The starting design is a 69-residue helical minibinder set against dihydroneopterin aldolase from a Pseudobdellovibrionaceae bacterium.

Target: MHQSKMKIKNYEVWVSLGCTKEEQSLSQPVLFNIDILFTSKVLAEDTDQLQDSLDYVALTDIIKAAAEKKSYHMVEHLGSSVAEALKNKINVQYSGSTLVVRTHKLRAPVKNLHNGVEWSCKLTL

Starting design: MSEERKRRLLQELRQALLDAVEEGKISIEEGKRINDASRKLDGLQFLENIREDASSQDLVEEAEEIVAQ

Predicted starting complex, target first:
């Protein structure tokens, strides 16, 4: 069985995120990590053509647009919103893939919590 | 300067701005403007000159001067 995976690593977006107006108003960096496990060989592995693959530039644009679309209270909702937007794009040609979206809020207002919190969504498309 | 160090310094500035807003020293609008501008200017000279002993007030003042340009 041939399986291929795309990983987008540490894509940084500055987002309006937090439970208070002050925290939301001052945007903060969030790192997105995306895994896409395809159900079969991606055609570009044989053809070397962009149209025969999932365009990762388009994927990062979708992440940015969803993350910047509104102010978010919860990292869960930010992550879920990004996952839903990516799902719609991937399902055009790659339905059945497994999508993992990890959303890393780099700092939280918790003493001694040095690397924030991360929300992870795993979807079978 | 590494991307991680740049991000860390921008987050320290953000925290100083947030503290200043919550203490009433600057408005939310001023804090947002400075925070947004620090990323667009790339802040290279500001960030490259930051010393380990720089106070939160020093960071805020320097960022305000850049934004006022």
């Amino acid at each position: 069985m041939h399986q291929s995976k795309m990983k987008i690593k540490n894509y940084e977006v500055w987002v309006s995120l937090g439970c208070t107006k002050e925290e939301q108003s001052l945007s903060q960096p969030v790192l997105f990590n995306i895994d896409i496990l395809f159900t079969s060989k991606v055609l570009a592995e044989d053809t070397d053509q962009l149209q025969d693959s999932l365009d990762y530039v388009a994927l990062t644009d979708i992440i940015k647009a969803a993350a910047e679309k509104k102010s978010y209270h919860m990292v869960e909702h930010l992550g879920s919103s990004v996952a839903e937007a990516l799902k719609n794009k991937i399902n055009v040609q790659y339905s059945g893939s497994t999508l993992v979206v990890r959303t890393h809020k780099l700092r939280a207002p918790v003493k001694n919590l040095h690397n924030g919190v991360e929300w992870s969504c795993k979807l079978t498309l | 300067m590494s991307e991680e160090r740049k991000r860390r310094l921008l987050q320290e500035l953000r925290q100083a701005l947030l503290d200043a807003v919550e203490e009433g020293k600057i408005s939310i609008e001023e804090g947002k403007r400075i925070n947004d501008a620090s990323r667009k200017l790339d802040g290279l000279q500001f960030l490259e000159n930051i010393r380990e002993d720089a106070s939160s007030q020093d960071l805020v003042e320097e960022a305000e001067e850049i934004v006022a340009q």

All structures and binding outcomes here are computed, not measured. The binder's first two helices lie across the target's strands at W14 and P29 and the helix and loop from K21 to S27. Binder R7 forms a salt bridge with target E12, while binder R14 and N35 hydrogen-bond to the target's backbone. Mutations always refer to the binder. Each variant is built on and compared with the reference, the best design so far.

## Variant 1

Problem. Q11 rests on target P29, L106 and R107, and binder E22 on target E22. Claim: Q11L/E22R is a better binder than the starting design. Agree or disagree?

Solution. Agree; it is predicted to bind better and becomes the reference. L11 keeps the same partners, and R22 forms a salt bridge with target E22. Leucine probably suits the largely nonpolar patch and arginine relieves a pairing of like charges, though their contributions cannot be separated.

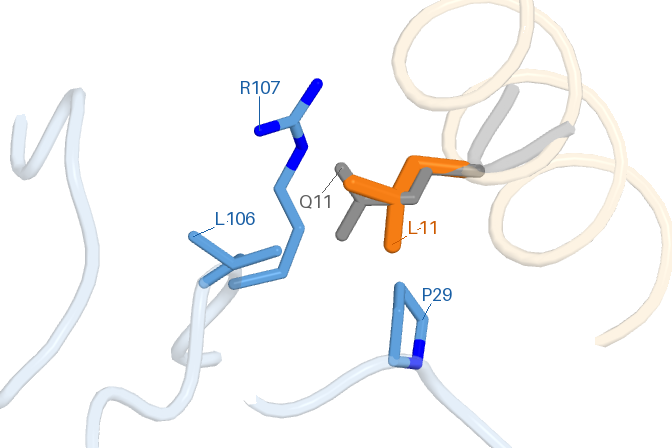
Q11L beside target P29, L106 and R107, with the old side chain gray, the new one orange and the target's residues blue. Only one of the repeated predictions is pictured each time, with dashes for its possible hydrogen bonds; the text counts only contacts that most of the models share.

## Variant 2

Problem. Binder E12 and D58 make no steady contact, while L18 lies against target E22 and L26. Does E12I/L18I/D58E strengthen binding?

Solution. Yes, predicted binding strengthens, and all three mutations are kept. I12 grazes target R107, I18 shifts to target E23, and E58 stays off the interface. Binder R22 gains a hydrogen bond to target T20 and a salt bridge with target E23, which may explain the improvement.

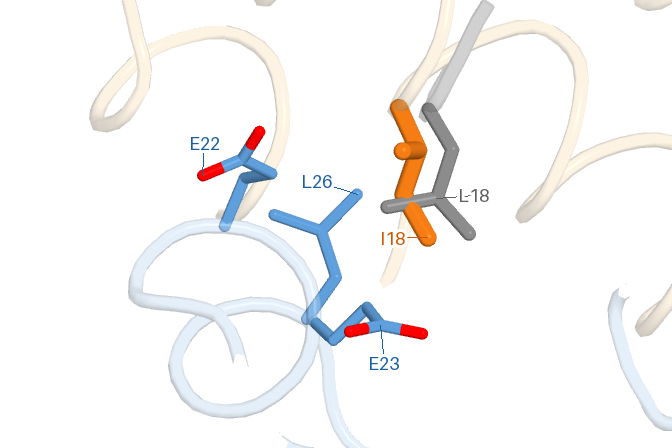
L18I with target E22, E23 and L26.

## Variant 3

Problem. L10 and R39 both lean on target W14. In the model, does L10M/R39K tighten or loosen the complex?

Solution. It loosens the modelled complex greatly. Both new residues still reach W14, but binder R7 loses target L31 and L106. Lysine keeps the charge yet lacks arginine's flat guanidinium group, which may suit an aromatic ring better.

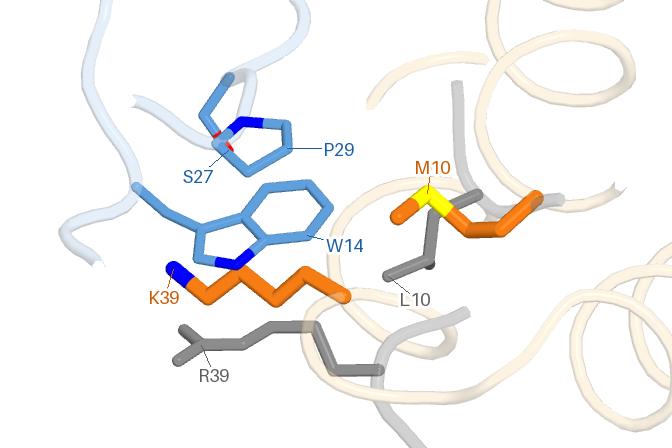
L10M/R39K with target W14, S27 and P29.

## Variant 4

Problem. R7 pairs with target E12, R14 hydrogen-bonds to the backbone of target E23 and L26, and I28 contacts target K21, E22 and S25. Predict the direction in which R7F/R14F/I28Y shifts affinity.

Solution. Downward; predicted affinity drops sharply, and the model cannot place the binder reliably. Phenylalanine can supply neither the salt bridge nor the hydrogen bonds, a likely cause.

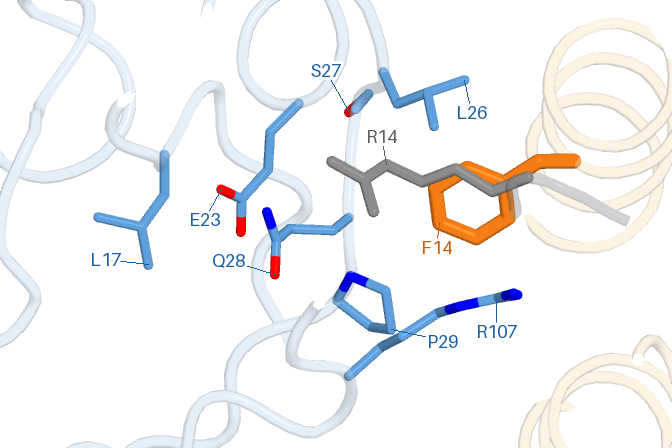
R14F with target E23, L26, S27 and Q28.

## Variant 5

Problem. Q15 brushes target R107, and N35 contacts target L26 and the backbone of S27. Does Q15E/N35W improve binding?

Solution. No, predicted binding is far worse. W35 adds contact with target W14, and E15 forms a salt bridge with target R107, but binder E62 loses its own bridge to that arginine. The new pair may merely replace the old one, and the contacts do not explain so large a drop.

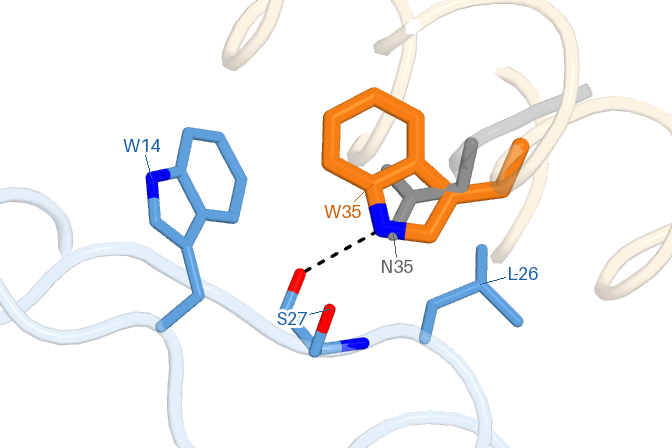
N35W with target W14, L26 and S27.

## Variant 6

Problem. L10 touches target W14, and R22 engages target T20, E22 and E23. Claim: L10P/R22E is a better binder than the reference. Agree or disagree?

Solution. Disagree; it is predicted to bind far worse. P10 still touches W14, but binder E22 faces a like charge, and binder R7 loses its salt bridge. Repulsion and proline's disruption of the first helix are both plausible causes.

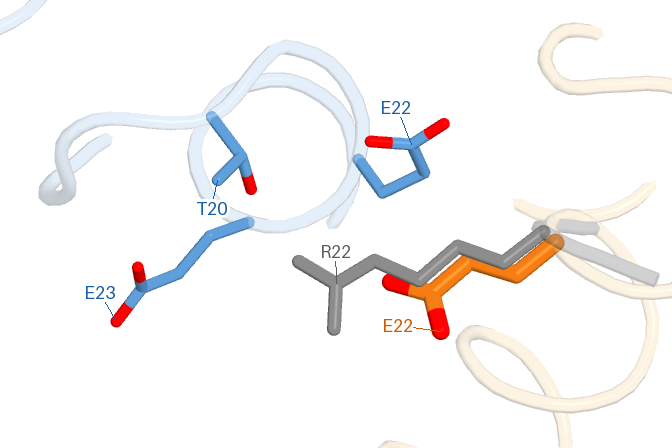
R22E with target T20, E22 and E23.

## Variant 7

Problem. L11 covers target P29, L106 and R107, I28 meets target K21, E22 and S25, and R39 rests on target W14. Does L11E/I28F/R39Q strengthen binding?

Solution. No, predicted binding is much weaker, with no dependable placement. A charge against proline and leucine is probably costly, though the other mutations may contribute.

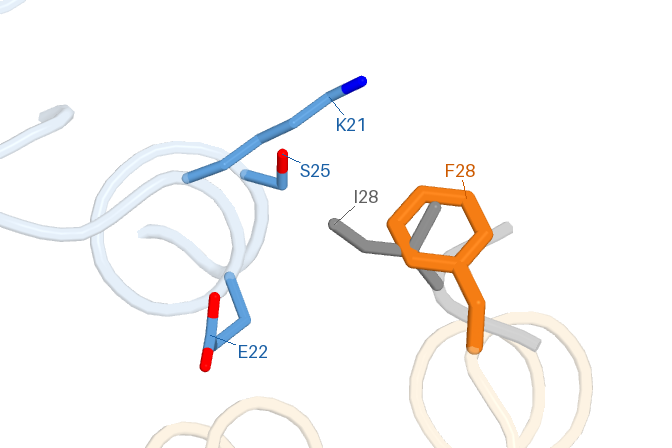
I28F, laid onto the reference's pose, with target K21, E22 and S25.

## Variant 8

Problem. R39 contacts target W14, and E62 pairs with target R107. In the model, does R39E/E62K tighten or loosen the complex?

Solution. The modelled complex loosens markedly. E39 stays against W14, but K62 makes no steady contact. The charge reversals remove a salt bridge and a possible cation–aromatic attraction, and either could matter.

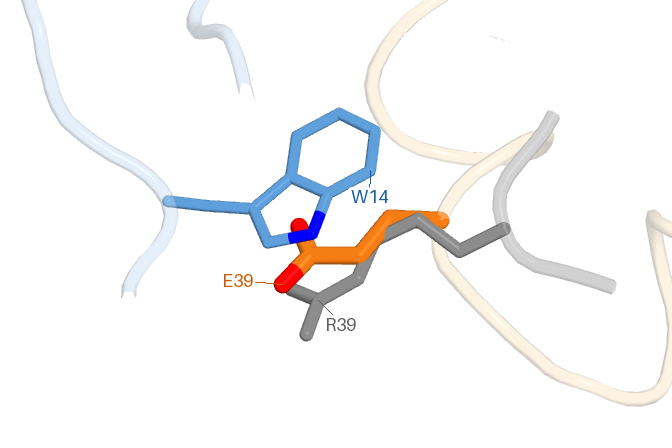
R39E with target W14.

## Variant 9

Problem. L10 lies on target W14, and I28 on target K21, E22 and S25. Predict the direction in which L10A/I28L shifts affinity.

Solution. Upward; affinity likely rises, and this becomes the reference. Both positions keep their partners. Binder I18 and V21 gain contact with target E22, and binder R7 with target E12, although binder R22 loses its bridge to target E23. A smaller residue at 10 and a reshaped one at 28 may let the helices settle closer.

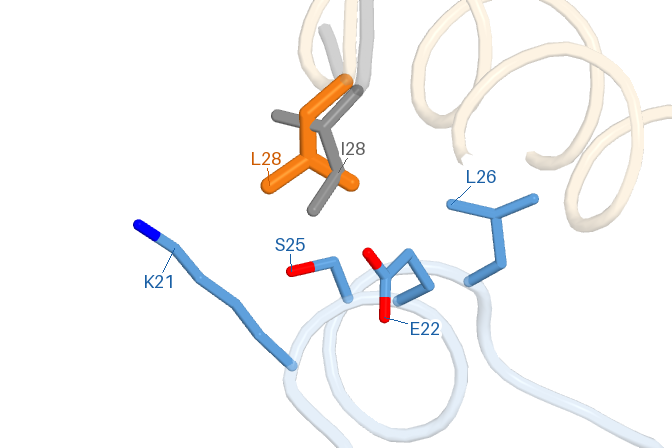
I28L with target K21, E22, S25 and L26.

## Variant 10

Problem. Binder L17 touches target L26, L28 meets target K21, E22 and S25, and R39 contacts target W14. Does L17A/L28N/R39L improve binding?

Solution. No, predicted binding is much worse, and the binder's position becomes uncertain. Replacing both leucines probably strips nonpolar packing from the interface and the binder's core.

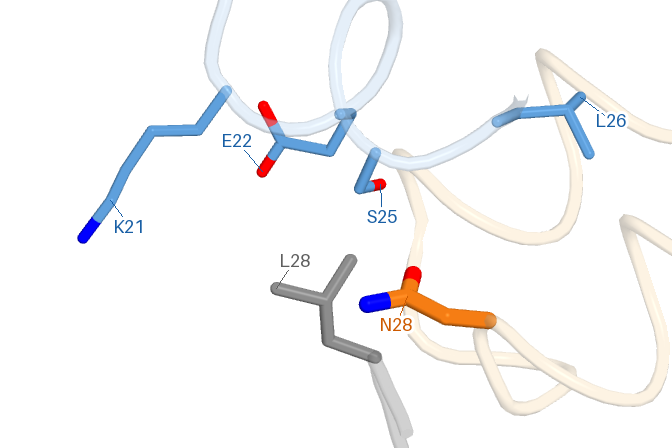
L28N with target K21, E22, S25 and L26.

## Variant 11

Problem. L11 sits on target P29, L106 and R107, and Q15 skims R107. Claim: L11F/Q15T is a better binder than the reference. Agree or disagree?

Solution. Disagree; it is expected to bind far worse, and no convincing complex emerges. The ring may be too bulky for this patch, and threonine is less favorable in a helix.

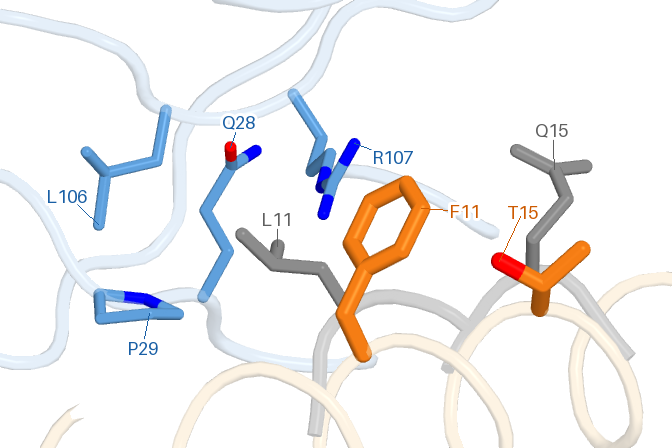
L11F/Q15T with target Q28, P29, L106 and R107.

## Variant 12

Problem. R7 pairs with target E12 and lies along target P29, L31 and L106. L11 covers target P29, L106 and R107, and K32 grazes target S25 and L26. Does R7M/L11G/K32R strengthen binding?

Solution. No, predicted binding weakens greatly. M7 keeps the packing without the salt bridge, G11 retains only a glancing contact with R107, and R32 behaves like the lysine. The losses at 7 and 11 are the likeliest causes.

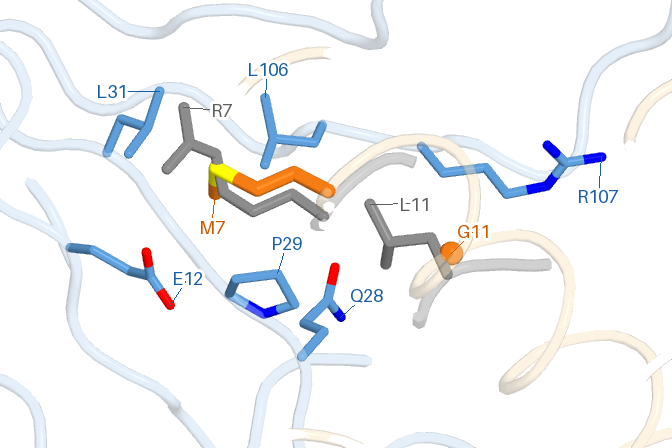
R7M/L11G with target E12, P29, L31, L106 and R107.

## Variant 13

Problem. R22 bonds to target T20 and E22, while G31 lightly touches target L26. In the model, does R22K/G31V tighten or loosen the complex?

Solution. It loosens the modelled complex severely, leaving no trustworthy arrangement. Lysine preserves the charge but not arginine's hydrogen-bonding geometry, and valine may crowd a space that fits glycine.

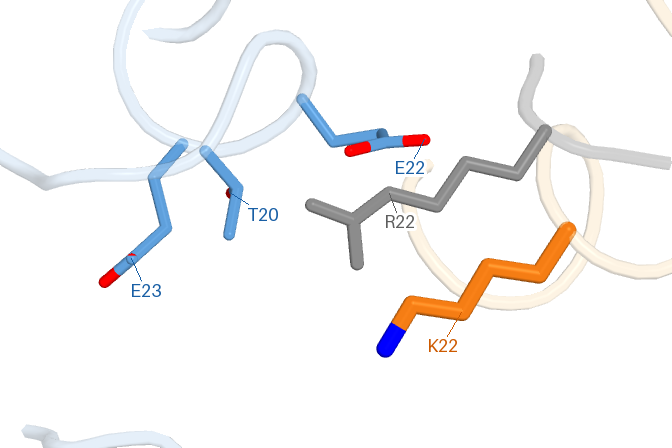
R22K with target T20, E22 and E23.

## Variant 14

Problem. R39 leans on target W14, and E62 bridges to target R107. Predict the direction in which R39V/E62S shifts affinity.

Solution. Downward; predicted affinity falls steeply. V39 still touches W14, but S62 has no steady partner. Neither charge is reversed, which suggests that simply losing one or both original side chains is costly.

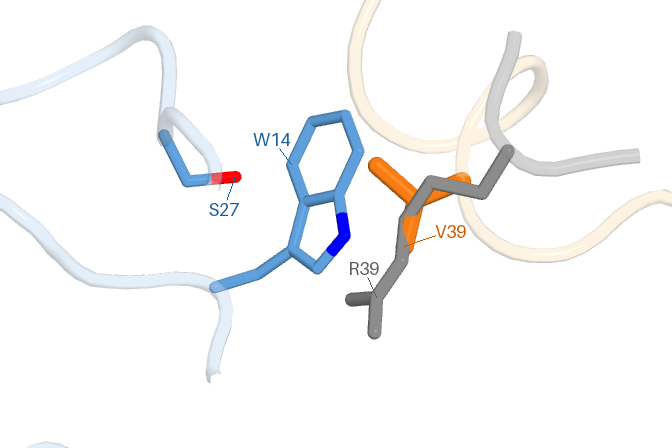
R39V with target W14 and S27.

## Variant 15

Problem. I12 just reaches target R107, and K32 just reaches target S25 and L26. Does I12T/K32L improve binding?

Solution. No, predicted binding is far worse. T12 gains a hydrogen bond to R107, and L32 remains peripheral. Binder R7, I18 and V21 lose contact with target P29, E23 and E22 respectively, hinting that the first helix shifts, though why is unclear.

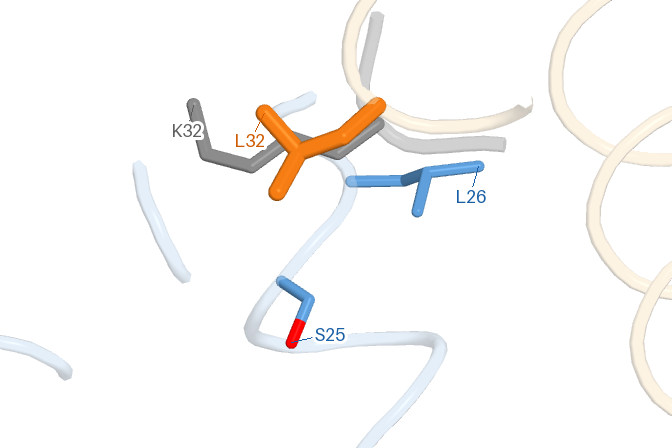
K32L with target S25 and L26.

## Variant 16

Problem. I12 brushes target R107, N35 contacts target L26 and the backbone of S27, and R39 rests on target W14. Claim: I12W/N35T/R39V is a better binder than the reference. Agree or disagree?

Solution. Disagree; it is predicted to bind much worse and finds no reliable placement. Threonine may be too short for the backbone hydrogen bond, and two new β-branched residues could strain the second helix.

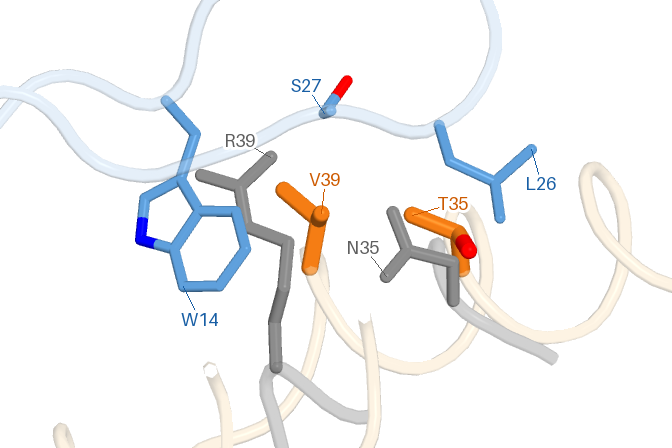
N35T/R39V with target W14, L26 and S27.

## Variant 17

Problem. L11 contacts target P29, L106 and R107, L28 contacts target K21, E22 and S25, and R39 contacts target W14. Does L11Y/L28H/R39W strengthen binding?

Solution. No, predicted binding is far weaker, and the model settles on no clear complex. Rigid rings may fit poorly where aliphatic or flexible side chains sat.

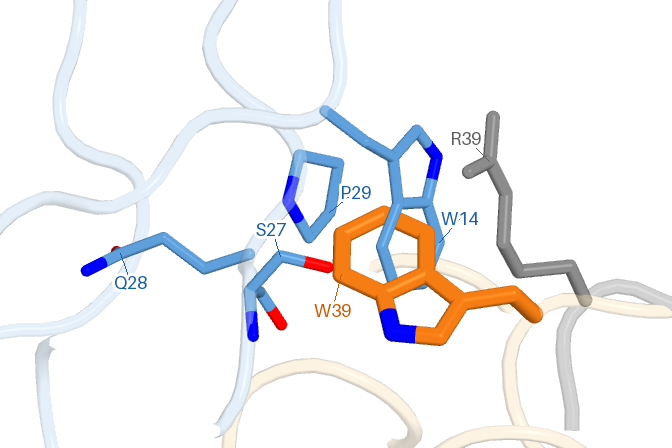
R39W, laid onto the reference's pose, with target W14, S27, Q28 and P29.

## What the target wants

Variant 9 is the best design, with a confidently modelled interface and far better predicted binding than the start. It carries L10A/Q11L/E12I/L18I/E22R/I28L/D58E.

Final design: MSEERKRRLALILRQALIDAVREGKISLEEGKRINDASRKLDGLQFLENIREDASSQELVEEAEEIVAQ

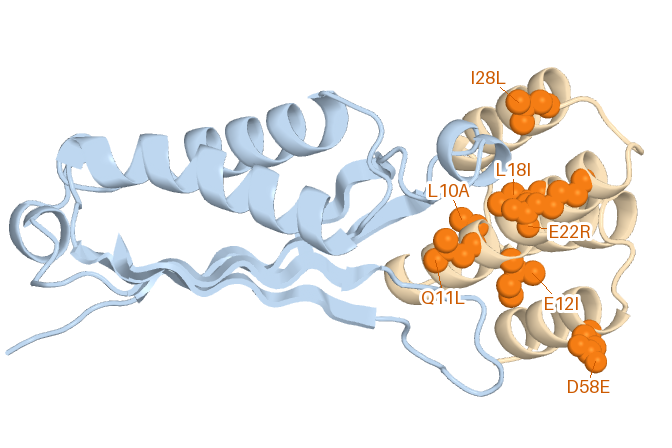
The final complex, with the target pale blue, the binder pale orange and the side chains that differ from the start as orange spheres.

Because mutations always come in groups, each positional preference is an inference. The predictions favor modest aliphatic side chains for packing: leucine at 11 on target P29 and L106, leucine at 28 along target K21, E22 and S25, and alanine at 10 beside target W14. Binder L17, I18 and V21 complete the cover over target L26, E22 and E23.

They also favor arginine at 7 for target E12, at 14 for the backbone of target E23 and L26, at 22 for target T20 and E22, and at 39 against target W14. Asparagine at 35 serves the backbone of target S27, and glutamate at 62 pairs with target R107.

The predictions argue against rings or polar residues at 11 and 28, glycine at 11, proline in the first helix, an acid facing target E22, and any tested replacement of R39, even lysine. An added salt bridge or hydrogen bond is no guarantee of better predicted binding when established contacts slip.